The target was a Myb/SANT-like DNA-binding domain-containing protein from Pleurodeles waltl.

Target sequence, possibly a single domain of the protein: MARASGERAPAFTAQELEKLVDGDLPQYTLFYGPPDQQVSAHQKKDIWRAIAKDVRTLGVHHRRSTHCRKRWEDIRRWSKKTAEAQLGMASQRGRGARRTMTPLMFRILAVAYPELDGRLRESQQT

Starting nanobody, numbered sequentially along the chain: QVQLQESGGGLVQAGGSLRLSCAASGNNFSEYSMGWYRQAPGKEREFVAAILRSGLALYADSVKGRFTISRDNAKNTVYLQMNSLKPEDTAVYYCASLIYSYWGQGTQVTVSS

Here is the predicted structure of the unmutated complex.
């Protein structure tokens, strides 16, 4: 289902974002661990193709693997920025300063930014 | 937190077979991708095989066609079937949870020529 030139694909739904995170985090080491513990670049592309296939089972839009990877990188970055804003580590301007952490973002932080996750959980328990 | 216990290592002649097992403790085993790594003396720990939550299996080029990874979610166990073993396969084999790099204690595999 190719779109015409100049048209934008619809934004990822909450369900699609859940599928992305569920597809990446269970094997995070293969992507981001020490170099000797990662898989090859070709194998990483195979993993993203499998994630995109799983996301497409939701029937929302024909998400390609590169779009899934890009969106994952964006939500990982946004999760970090949101956490930093709530801890006062960065400027309180912009969208990050006005958002609260969601359960999905906490899942990302726990794996990708564990030091930041720990600090945020401690601040929210008091 | 997941705790991992490897078993099934030992001494085997070249050309032989071994089956390694990794018992995982903790809830939600089926939610994790699992892997096997190995470390020979004086070398870095290297990737051997992974089985993703989706069921996709991945192998290092050096073991492709000889090793098979599988999982049994009912028993919280991952297996590595190692066939056509070579002396170069001699190493400590570690089971790993691929979300947090949790490791077992390792099991020694020694392949004699």
């Amino acid at each position: 289902m190719a779109r015409a030139s100049g048209e934008r694909a619809p934004a990822f739904t909450a369900q699609e974002l859940e599928k992305l995170v569920d597809g990446d985090l269970p094997q995070y080491t293969l992507f981001y661990g020490p170099p000797d513990q990662q898989v090859s670049a070709h194998q990483k592309k195979d993993i993203w193709r499998a994630i995109a296939k799983d996301v497409r089972t939701l029937g929302v839009h024909h998400r390609r693997s590169t779009h899934c990877r890009k969106r994952w990188e964006d939500i990982r970055r946004w999760s970090k920025k949101t956490a930093e804003a709530q801890l006062g580590m960065a400027s309180q301007r912009g969208r990050g300063a006005r958002r609260t952490m969601t359960p999905l973002m906490f899942r990302i932080l726990a794996v990708a930014y564990p030091e930041l996750d720990g600090r945020l959980r401690e601040s929210q328990q008091t | 937190q997941v705790q991992l216990q490897e078993s099934g290592g030992g001494l085997v002649q070249a050309g032989g077979s071994l089956r390694l097992s990794c018992a995982a403790s903790g809830n939600n085993f089926s939610e994790y991708s699992m892997g096997w790594y190995r470390q020979a003396p004086g070398k870095e720990r290297e990737f051997v095989a992974a089985i993703l939550r989706s069921g996709l299996a991945l192998y290092a080029d050096s073991v492709k066609g000889r090793f098979t990874i599988s999982r049994d979610n009912a028993k919280n166990t991952v297996y590595l079937q190692m066939n056509s073993l070579k002396p170069e396969d001699t190493a400590v084999y570690y089971c790993a949870s691929l979300i947090y790099s949790y490791w077992g204690q390792g099991t020694q595999v020694t392949v004699s020529s």

All structures and binding outcomes here were estimated by computation, and none has been measured.

## Variant 1: L98I

L98, in the nanobody's CDR3, rested against target residues Q27, T29 and L30, and its backbone hydrogen-bonded to Y28 and T29. With isoleucine there, the design ranked far worse than the starting parent.

The complex could not be modelled reliably, so the new contacts were unknown. Isoleucine is as hydrophobic as leucine but branches closer to the backbone, which may have disturbed those hydrogen bonds.

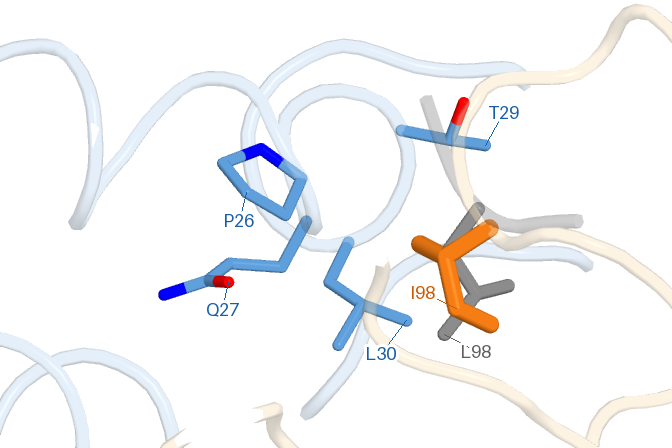
L98I near target P26, Q27, T29 and L30, with the old side chain in gray, the new one in orange and target residues in blue. Throughout, dashed lines are the polar contacts of just the one model drawn; some don't hold up in repeat predictions, and the text doesn't count them.

## Variant 2: S101Y

Further along CDR3, S101 formed a hydrogen bond with target T29. The predicted effect of replacing it with tyrosine was about neutral.

The ring lay against target T29 and P34, and the hydrogen bond disappeared. The new packing may simply have offset the lost polar contact. The parent kept its serine.

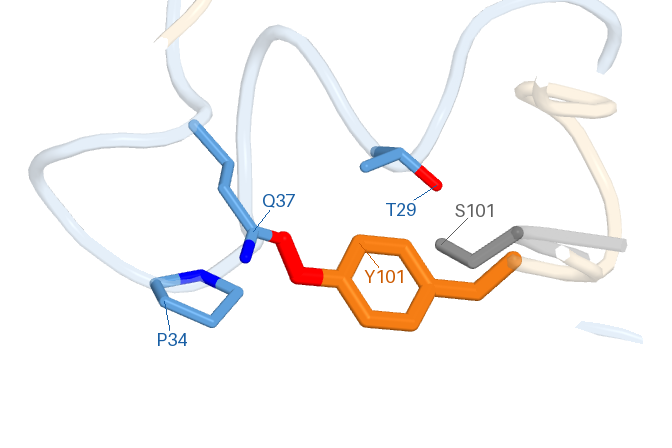
S101Y with target T29, P34 and Q37.

## Variant 3: R53N

R53, in CDR2, touched target D22 and P26 and hydrogen-bonded to the backbone of D22. Shortening it to asparagine was computed to be favorable, and this variant became the parent.

N53 retained only the contact with P26, so the contacts did not explain the gain. One possibility is that holding a long, flexible arginine in place cost more than its interactions returned.

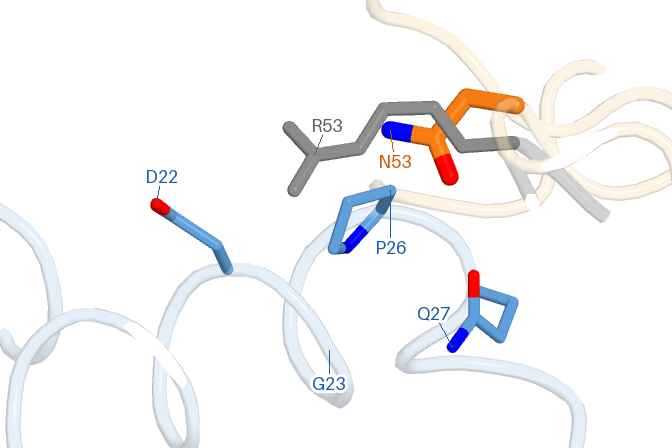
R53N beside target D22, G23, P26 and Q27.

## Variant 4: L98W and Y100E

Two CDR3 residues changed together. L98 sat against target Q27 and L30 with its backbone bonded to Y28 and T29, while Y100 touched target V111. The predicted effect was strongly negative.

No dependable binding arrangement emerged. Tryptophan may have been too bulky for the leucine's site, and charged glutamate is a poor partner for valine, but either change could have been responsible.

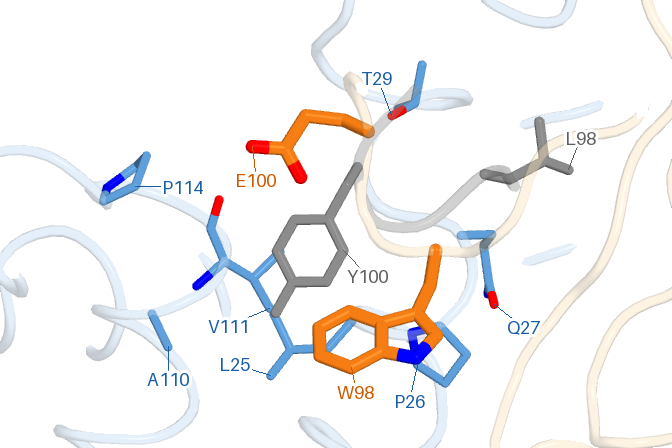
L98W and Y100E with target L25, P26, Q27, T29, A110, V111 and P114.

## Variant 5: L56M

L56, in CDR2, had no consistent contact with the target. The methionine variant ranked better and took over as the parent.

M56 just grazed D46, I47 and A50 on a target helix. Its longer, unbranched side chain probably reached a surface that leucine could not, although such light contact was only a tentative explanation.

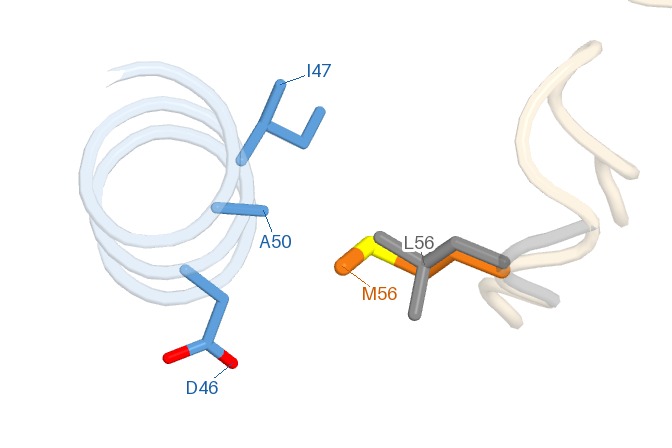
L56M next to target D46, I47 and A50.

## Variant 6: A57K and I99S

A57, in CDR2, made no lasting contact with the target. I99, in CDR3, lay against target L25, P26 and V111. Together, the changes to lysine and serine were computed to be favorable, and both were carried forward.

K57 did not engage the target either. S99 still touched P26, bonded to it backbone to backbone, and added a hydrogen bond to the backbone of L25. Elsewhere, binder S33 lost its backbone bond to P26, and binder E44 came near the similarly charged target D36. Serine may have suited the exposed target backbone, but this variant could not assign the gain to either change.

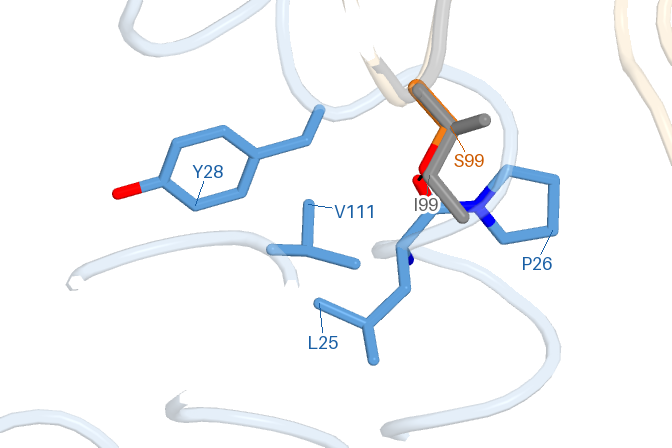
I99S among target L25, P26, Y28 and V111.

## Variant 7: S33G

S33, in CDR1, touched target P26 and Q27 and hydrogen-bonded to Q27. Removing its side chain had a positive predicted effect, making the glycine variant the new parent.

G33 restored the backbone hydrogen bond to P26. Binder N53 now hydrogen-bonded to Q27, and binder S101 to target Q37. In the framework, R45 formed a salt bridge with target D36 and E44 no longer sat near that acid, though F47 lost contact with target L30. Glycine probably left room for the nanobody to settle more comfortably against the P26–Q27 loop.

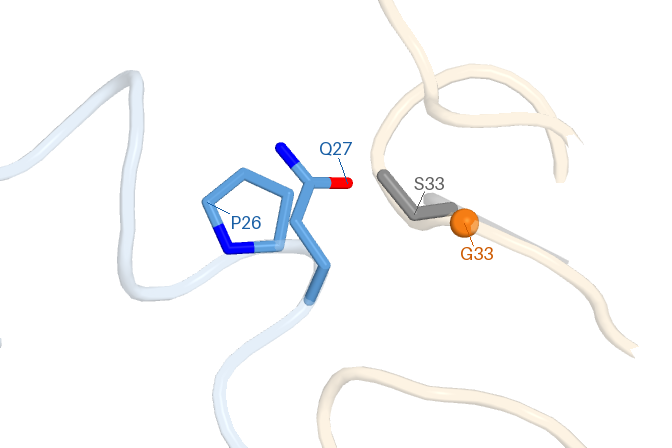
S33G beside target P26 and Q27.

## Variant 8: S99A and Y100G

Binder S99 hydrogen-bonded to the backbones of target L25 and P26, and its neighbor Y100 leaned on target V111. Trimming them to alanine and glycine gave a variant that ranked far worse than the parent.

The nanobody shifted, with A99 touching V111 and G100 only brushing target P114. Binder F47 gained contacts, but position 99 lost its hydrogen bonds, N53 left P26 and Q27, and the R45 salt bridge broke. Losing the ring and adding a flexible glycine may have loosened CDR3, though the alanine could also have contributed.

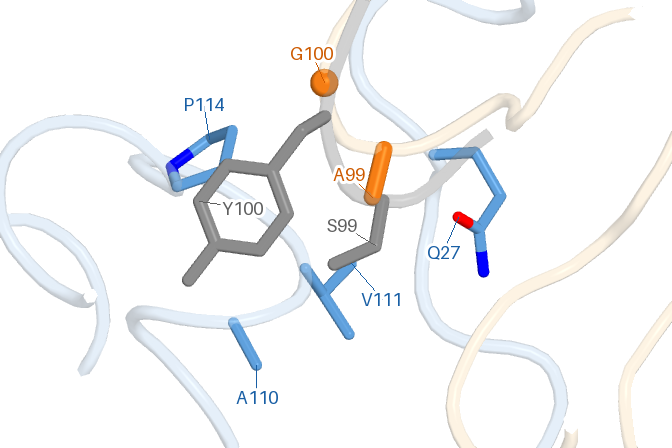
S99A and Y100G with target Q27, A110, V111 and P114, the old binder laid onto the new pose.

## Variant 9: L52Q and Y59F

In CDR2, L52 spanned target Q27 and I47, while Y59 used its backbone to hydrogen-bond with target Q43. This pair of changes was computed to be highly unfavorable.

F59 kept the backbone bond. Q52 hydrogen-bonded to Q27 but no longer touched I47. Binder N53 lost its own bond to Q27, and M56 came away from target D46 and I47. A polar residue replacing hydrophobic packing looked the likelier cause, although the two changes were not separated.

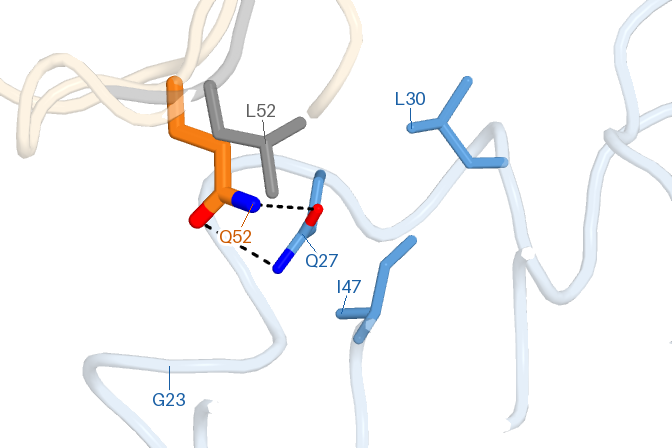
L52Q with target G23, Q27, L30 and I47.

## Variant 10: G33Y

Binder G33 met the target only through its backbone hydrogen bond with P26. Introducing tyrosine had a large negative predicted effect.

Y33 kept that bond, touched target Q27 and L30, and hydrogen-bonded to T29. However, binder S99 lost its backbone-to-backbone bond with P26, S101 lost its bond to target Q37, and the R45 salt bridge disappeared. The ring seemed to gain its contacts by displacing more useful ones, consistent with a position that preferred minimal bulk.

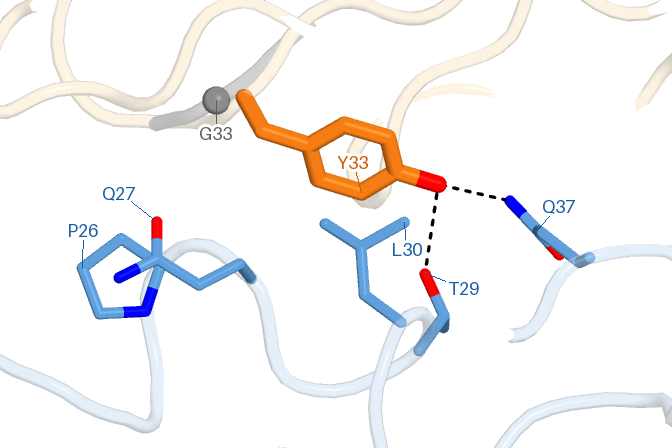
G33Y with target P26, Q27, T29, L30 and Q37.

## Variant 11: S99I

This change returned isoleucine to binder position 99, where serine touched target P26 and bonded to the backbones of L25 and P26. The variant ranked about level with the parent, which kept S99.

I99 gave up the hydrogen bonds and nestled against target L25, P26 and V111. Polar bonding and hydrophobic packing appeared to be comparable options here. That hinted that A57K had mattered in variant 6, although the parent had since acquired G33 and lysine was never tested alone.

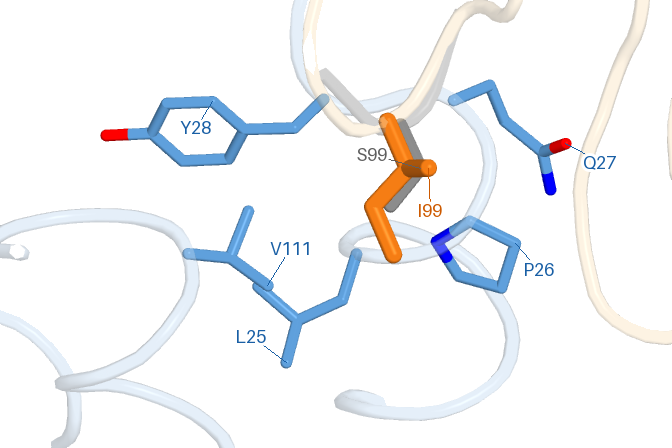
S99I among target L25, P26, Q27, Y28 and V111.

## Variant 12: N53S

Binder N53 touched target P26 and hydrogen-bonded to Q27. Serine in its place was computed to be unfavorable.

S53 still touched P26 but made no bond to Q27. Also lost were the R45 salt bridge, the binder L98 backbone bond to target Y28, and the S101 bond to target Q37. Serine was probably too short, leaving asparagine as a useful middle length between it and arginine.

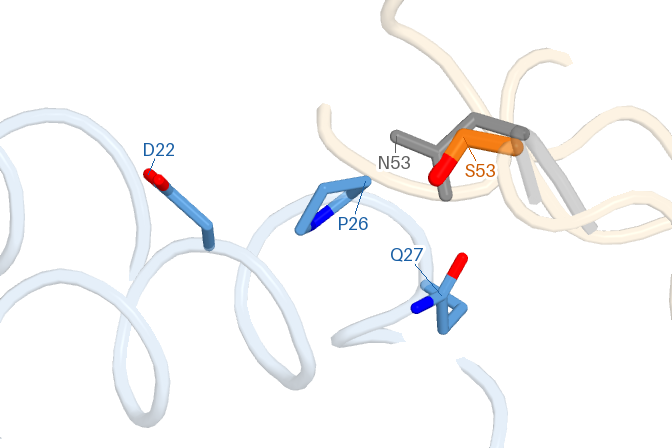
N53S near target D22, P26 and Q27.

## Variant 13: L52A

Binder L52, lying against target Q27 and I47, was cut back to alanine. The design ranked far below the parent.

A52 had no persistent contact with the target. As in variant 9, binder N53 lost its bond to Q27 and M56 left target D46 and I47, while F47 regained target L30. This single change suggested that leucine both filled a space and helped keep its CDR2 neighbors on the target.

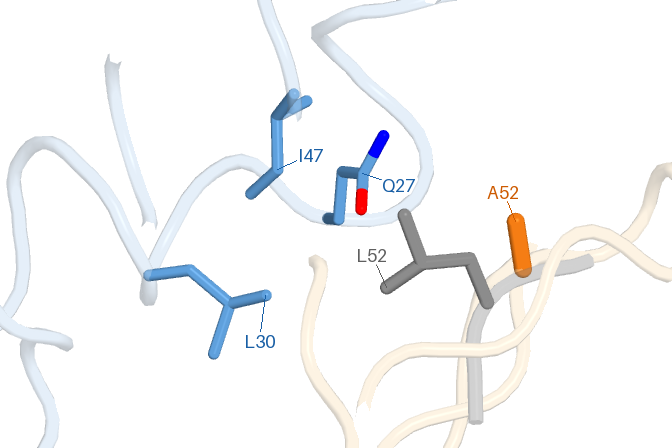
L52A with target Q27, L30 and I47.

## Variant 14: L98V and Y100Q

Binder L98 contacted target Q27 and L30 and made backbone bonds with Y28 and T29, while Y100 rested on target V111. With valine and glutamine in these positions, the predicted effect was strongly negative.

V98 kept the packing and a bond to T29, but lost the backbone-to-backbone pairing. Q100 left V111 to touch T29 and hydrogen-bond with target Q37. Binder F47 gained contacts, while G33 and Y37 lost their hydrogen bonds and R45 its salt bridge. Valine branches near the backbone, as isoleucine does, which may have mattered, but glutamine could have shared the blame.

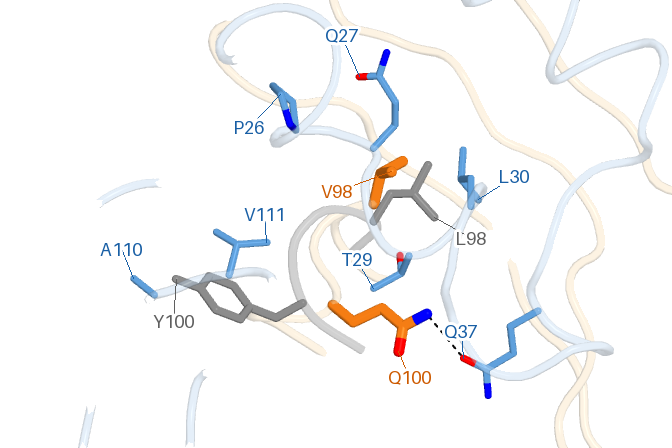
L98V and Y100Q with target P26, Q27, T29, L30, Q37, A110 and V111.

## Variant 15: L98I

The first change was repeated on the current parent, where binder L98 still lay against target Q27 and L30 and paired with the backbone of Y28 and T29. It was again computed to be highly unfavorable.

This time the contacts could be read. Like valine, I98 kept the packing and a bond to T29 but lost the backbone pairing. The same G33, Y37 and R45 interactions vanished, despite new contacts from binder F47 and M56. With Y100 untouched, this supported the inference that branching next to the backbone was enough to upset the interface.

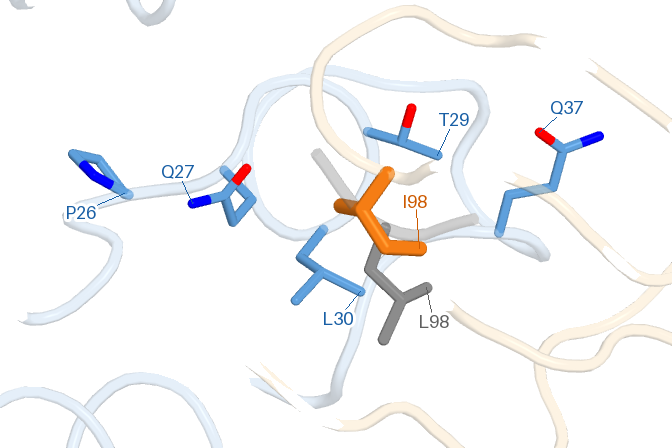
L98I with target P26, Q27, T29, L30 and Q37.

## Variant 16: L52F

Binder L52, between target Q27 and I47, was enlarged to phenylalanine. This variant ranked worse than the parent.

F52 preserved both contacts and added target L30. Binder M56 traded target D46 for A50, and L58 picked up target Q43. The added contacts did not explain the decline, though the ring may have crowded its neighbors. Keeping a hydrophobic contact with I47 may be why it cost less than alanine.

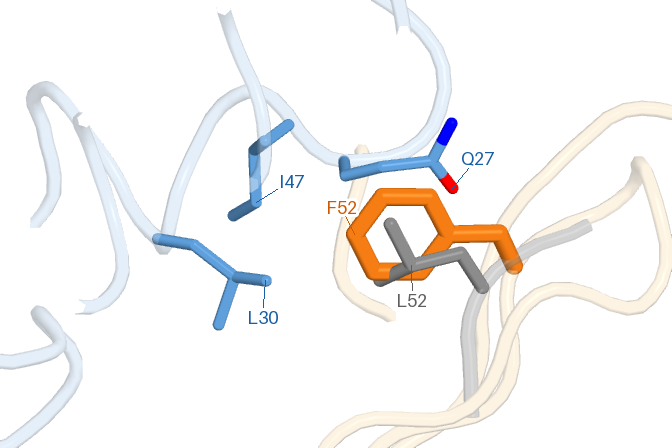
L52F with target Q27, L30 and I47.

## The final design and the target's preferences

The best design was variant 7, carrying S33G, R53N, L56M, A57K and I99S. It ranked far better than the start, and its interface was predicted with confidence.

Final sequence: QVQLQESGGGLVQAGGSLRLSCAASGNNFSEYGMGWYRQAPGKEREFVAAILNSGMKLYADSVKGRFTISRDNAKNTVYLQMNSLKPEDTAVYYCASLSYSYWGQGTQVTVSS

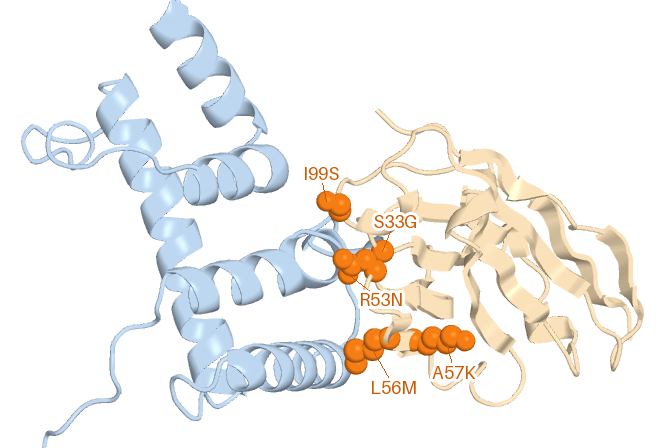
The final complex, with the target in pale blue, the binder in pale orange and side chains that differ from the start as orange spheres.

The predictions favored a binder that matched the backbone of target L25 through T29, using hydrogen bonds from G33, L98 and S99. Position 98 needed leucine, since every variant that replaced it ranked far worse. Position 33 did best with no side chain, while position 99 accepted either serine or isoleucine. Tyrosine at 100, against target V111, looked worth keeping, although it was only ever changed alongside another residue.

In CDR2, the predictions favored a medium-sized hydrophobic leucine at 52 between target Q27 and I47, asparagine at 53 beside P26 and Q27, and methionine at 56 reaching toward D46 and I47. The contribution of K57 remained uncertain. The framework completed the modelled interface, with R45 pairing with target D36, F47 against target V39, and Y37 and W103 against target Q37. Those framework positions were never varied.

The predictions argued against branching near the backbone at 98, bulk at 33, a much smaller or larger side chain at 52, and shortening 53 to serine. Extra contacts alone were a poor guide: both Y33 and F52 touched more of the target than the residues they replaced, and both ranked worse.